A helical minibinder for a DUF7344 protein

We start with a 66-residue minibinder built from two helices, and the modelling cannot settle on how it sits against its target, a DUF7344 domain-containing protein from Haloarculaceae. Every structure and every shift in binding here is computed, and none has been checked by measurement.

Here is the starting design: SEEEKREEIKRIVREAKEVVRETAKELREEYKKEGVSKRASEVYLYIFQKLALDILKKEVEKVLNQ

And here is the target: MTISQTTTTNRDLGDAFDILGSYRRRLVLARASGADEAVPIGRLATELAAAEAEKPETAVTTSERDRNKIRLHHADIPALAAAGLVRYDPQRRLVSAGELPLEGEEWLEMPVVEALEAWNGR

Structure prediction before any mutation:
Amino acid sequence: MTISQTTTTNRDLGDAFDILGSYRRRLVLARASGADEAVPIGRLATELAAAEAEKPETAVTTSERDRNKIRLHHADIPALAAAGLVRYDPQRRLVSAGELPLEGEEWLEMPVVEALEAWNGR
Amino acid sequence: SEEEKREEIKRIVREAKEVVRETAKELREEYKKEGVSKRASEVYLYIFQKLALDILKKEVEKVLNQ
């Protein structure tokens, strides 16, 4: 990090980087976002194991699937849900699409930011 | 004062824009190394920019409401 901002801002940007820099989390996000219905965590675990190992789902062992279920439940899905990118029902173990964050140009429409940039003489 | 808030917001925005740009560059380079398609990379970078914008908005609101 080259910025001297508050610790909170740097941590939050780091969280976003960790999500979108993670192959695992991008696969989960894509699968949940593309599904018409909520996806069971066991289904995701099999798909993730197969994708990471570059092998067919039929070659995924029970041990691989169970290990991925643990990581999904305790780490990957909570990180995605905290960012609003997926929704998780932990009792039913179902993952569904979340919402994208605010509109992309909203910060450009903040009156204070625009006024301050104009004050600087552009 | 209100003037002090404006100066702090300008600093926060300027510094955040630089961090976001550098982070997006790092993500793009990582995607290239992984073989992520150009189309998929742009979608992921768009999502990153949206998350970063939400973070920045929240930080600016904190200063405005002090």

Each step changes the best design so far, the incumbent, and is judged against it. Residues are the binder's unless I assign them to the target.

With R6N introduced, predicted affinity holds steady. This trades a positive charge in helix 1 for a small amide, but neither version docks reliably, so we have no contacts to compare. We keep the starting design.

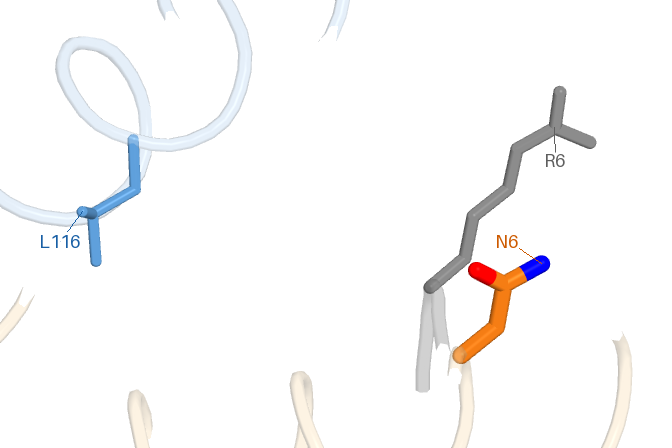
R6N, with the old side chain in gray, the new one in orange and the target's L116 in blue. Dashes in these pictures mark polar contacts in a single prediction; the text follows the consensus of the predictions, so the two can differ.

With R6F+K17D+K50R in place, predicted binding stays level. Helix 1 gets an aromatic ring and a charge reversal, and helix 2 swaps one basic residue for another. The placement remains uncertain, and the incumbent stands.

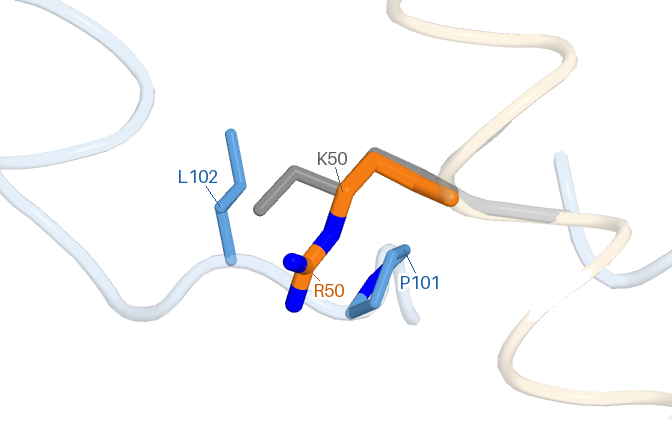
K50R with the target's P101 and L102, the old binder laid onto the new pose.

All told, the K10H+L27I+K50M variant is predicted to bind more weakly. Each helix loses a lysine, and residue 27 now branches closer to the backbone. Without a trustworthy complex on either side, contacts cannot explain the drop. We discard all three.

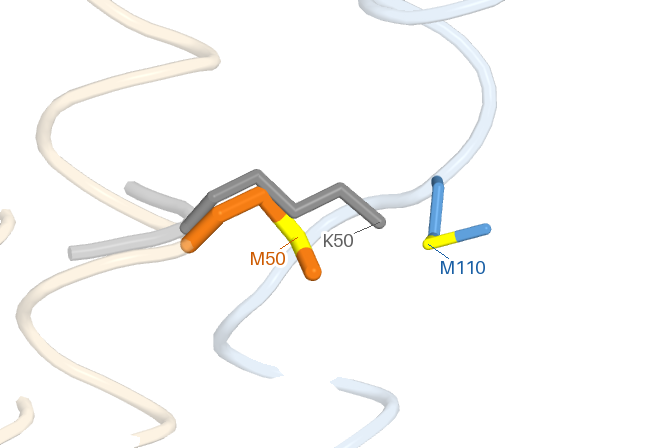
K50M with the target's M110, the old binder laid onto the new pose.

Think of T23G as a large upgrade to predicted binding. The binder now has a defined position, with G23 in helix 1 just grazing the target's F17. Glycine usually destabilizes a helix, so a plausible reading is that removing threonine's side chain makes room for that ring and lets the neighbors close in. This becomes the incumbent.

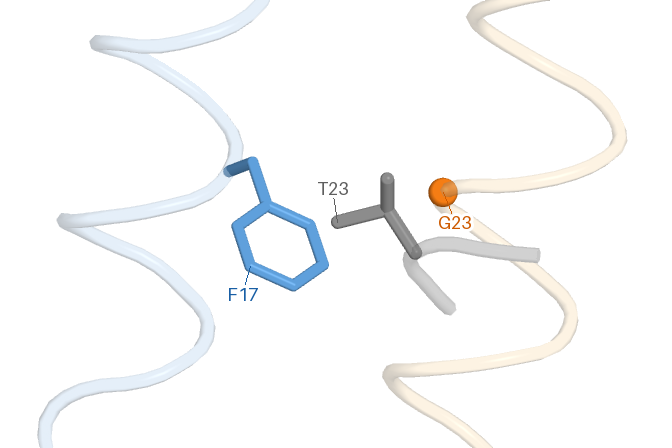
T23G with the target's F17.

Set I12Q+L27F+L53F against the incumbent, and the prediction is far worse. Beforehand, I12 brushes the target's T9, L27 rests against its F17 and L20, and L53 meets its V112. Afterward, the docking is unreliable. The rings may be too bulky for the leucine sites, though we cannot single out any change.

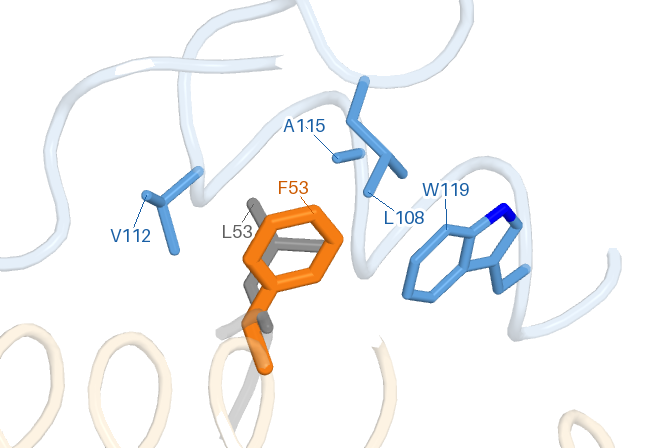
L53F with the target's L108, V112, A115 and W119, the variant laid onto the earlier pose.

L51I in the binder likely makes it a far poorer partner than the incumbent, by prediction. Both side chains sit in helix 2 against the target's A16 and L85, so the contacts alone do not explain it. Perhaps isoleucine's branch near the backbone fits this hydrophobic patch badly. Leucine stays.

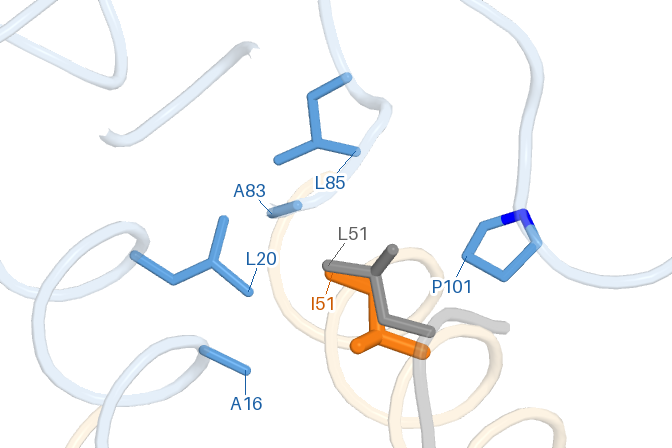
L51I with the target's A16, L20, A83, L85 and P101.

With R11N+E59L+E61K introduced, computed affinity falls sharply. Positions 11 and 61 have no stable hold on the target before or after. E59 hydrogen-bonds to the target's T9, whereas leucine can only lean on it. The binder also shifts, bringing E15 against the target's T6. Losing the bond may matter, but so may altering three charges at once.

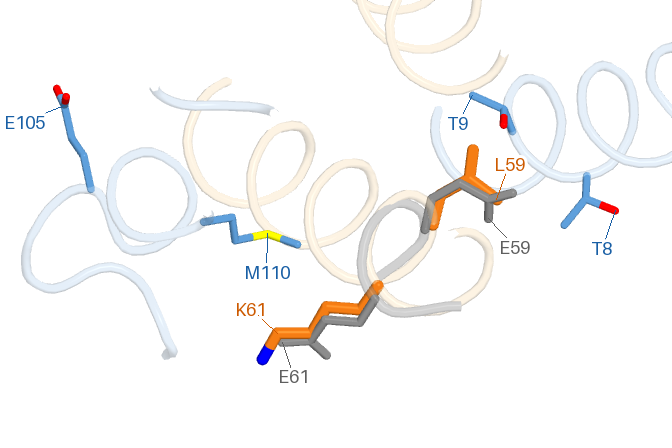
E59L and E61K with the target's T8, T9, E105 and M110.

With E59T in place, predicted binding rises. Threonine, near the end of helix 2, keeps the hydrogen bond to the target's T9. It is shorter than glutamate and uncharged, so it may make that bond at a lower cost in lost flexibility and shed water. We carry it forward alongside T23G.

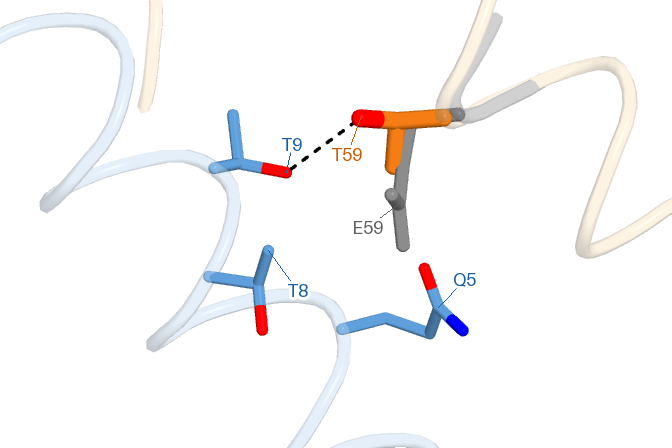
E59T with the target's Q5, T8 and T9.

All told, the E34D variant is expected to bind far more weakly. E34, at the end of helix 1, forms a salt bridge with the target's R26, and with aspartate the binder has no dependable placement. The charge is the same but the side chain is one carbon shorter, which suggests that reach matters. We keep glutamate.

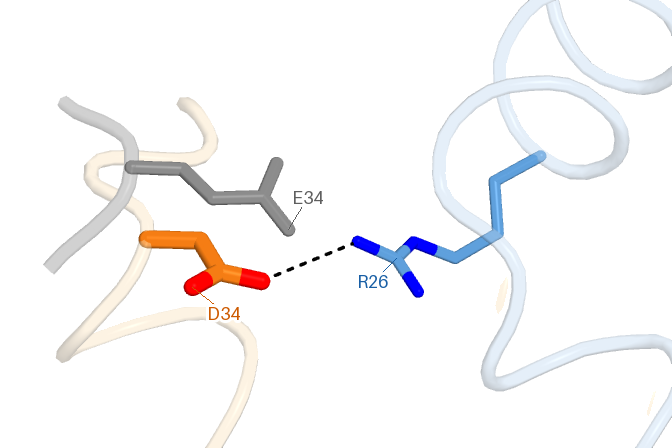
E34D with the target's R26.

Think of E15I+K17G+E26P as a large downgrade to modelled binding. In the incumbent, E15 skims the target's T6, K17 has no lasting partner, and E26 lies against the target's F17. The variant no longer docks convincingly. Proline and another glycine could well disrupt helix 1, although this step does not separate the three changes.

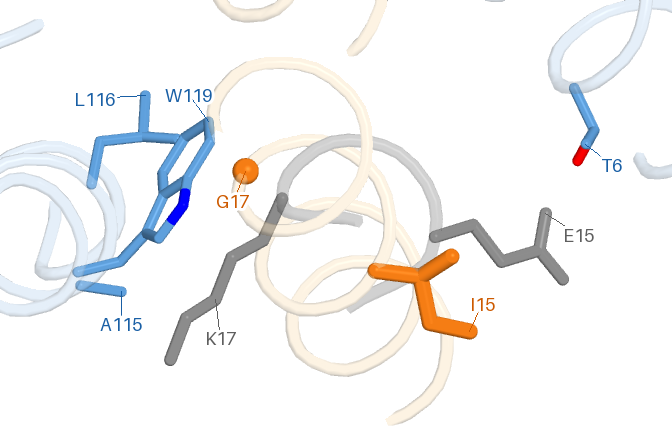
K17G and E15I with the target's T6, A115, L116 and W119, the variant laid onto the earlier pose.

Set R6K+E30R+Y44F against the incumbent, and the prediction is better. Position 6 makes no consistent contact either way. Position 30 starts without one, but arginine reaches the target's F17, a ring that can suit its long chain and flat charged tip. Residue 44 sheds its hydroxyl and still lies against the target's L20 and R26.

The binder shifts too: Y46 picks up the target's L102 and K50 its P101, while V20 lets go of the target's L13. The credit belongs to the set, and all three changes enter the incumbent.

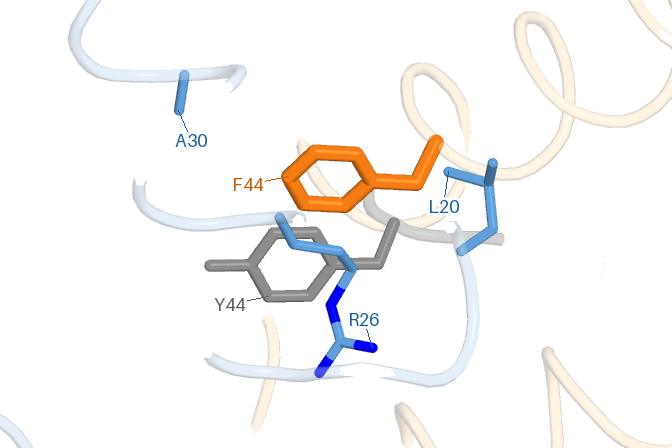
Y44F with the target's L20, R26 and A30.

K50M in the binder is predicted to be on par with the incumbent. Lysine and methionine both press against the target's P101, suggesting that this contact uses the nonpolar length of the side chain and has little need for charge. Lysine remains.

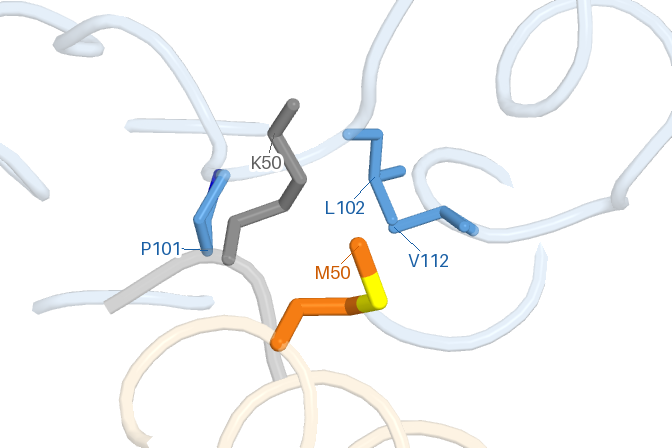
K50M with the target's P101, L102 and V112.

With L51I introduced on this newer incumbent, predicted affinity falls. Isoleucine keeps the target's A16 and L85 and adds its P101. As the binder moves, V20, A40 and K50 gain the target's L13, W119 and L102 respectively, while F48 loses the target's L20. New contacts need not mean a better fit, and leucine is now preferred in two backgrounds.

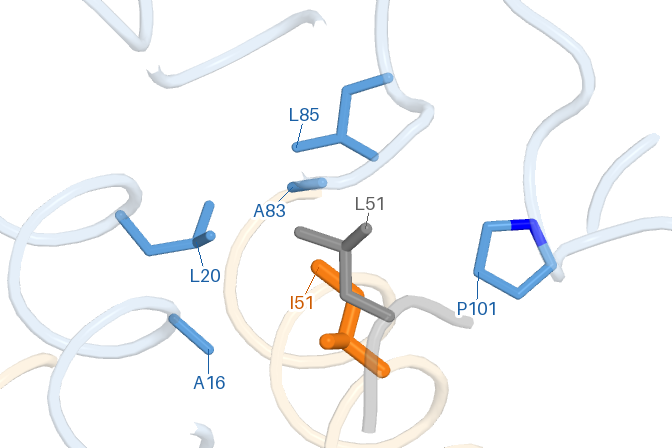
L51I with the target's A16, L20, A83, L85 and P101.

With R11N+T59S+L64E in place, computed binding stays level. Serine keeps the hydrogen bond to the target's T9, adds one to its Q5, and nestles against both. The pose shifts, and I12 settles against the target's Q5, T6 and T9. Residue 11 gains a faint touch on the target's T6, while residue 64 still has no regular partner. The extra contacts bring no evident gain, so the incumbent stands.

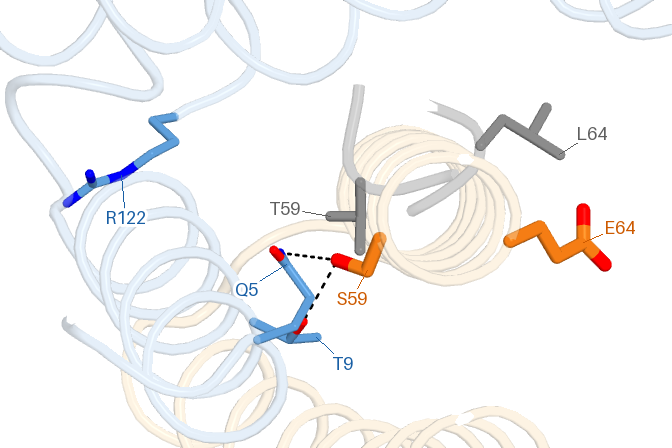
T59S and L64E with the target's Q5, T9 and R122.

All told, the E29K variant is predicted to bind much the same. The binder moves, but neither side chain at this helix 1 position steadily engages the target, which probably explains why reversing the charge is tolerated. We keep E29.

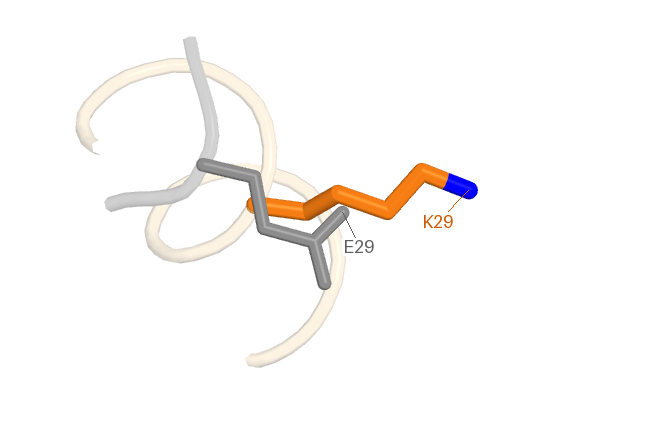
E29K, with no target residue near enough to draw.

Think of L27M as a large downgrade to predicted binding. Leucine sits against the target's F17 and L20, and with methionine the placement becomes uncertain. Both are hydrophobic, so the site seems to need leucine's compact, branched shape. The earlier isoleucine and phenylalanine variants also fare worse, but only this step isolates the position.

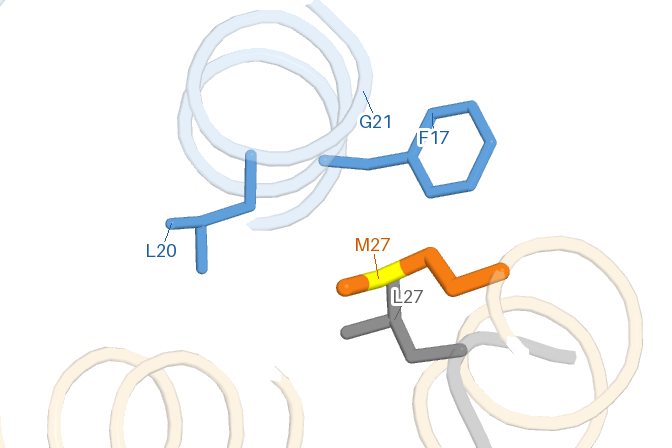
L27M with the target's F17, L20 and G21.

The best design overall carries R6K+T23G+E30R+Y44F+E59T. It is predicted to bind far better than the start, with a confidently modelled interface.

Here is its sequence: SEEEKKEEIKRIVREAKEVVREGAKELRERYKKEGVSKRASEVFLYIFQKLALDILKKTVEKVLNQ

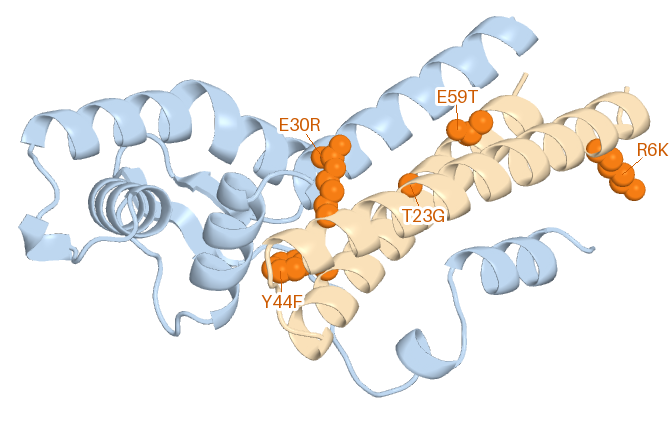
The whole final complex, with the target in pale blue, the binder in pale orange and the side chains that differ from the start as orange spheres.

So what does this target want? The predictions favor a closely fitted hydrophobic face over its A16, F17, L20 and L85, supplied by L27, F44, I47, F48 and L51, with leucine in particular at 27 and 51. Beside the target's F17, they favor glycine over threonine at 23, with the long side chains of E26 and R30 along the ring. The face extends through V19 and I55 to the target's L13, and through K50 and Y46 to its P101 and L102, though most of these contacts are not tested individually.

Polar contacts frame that face. The predictions favor glutamate at 34 to reach the target's R26, and a small hydroxyl side chain at 59 for its T9. In the final model, Y31 also hydrogen-bonds to the backbone of the target's L20, and K17 forms a salt bridge with its E117. Positions 29 and 50 allow some freedom. The things to avoid are methionine at 27, aspartate at 34, isoleucine at 51 and, probably, further helix breakers in helix 1. On this surface, even a conservative swap can cost a great deal of predicted binding.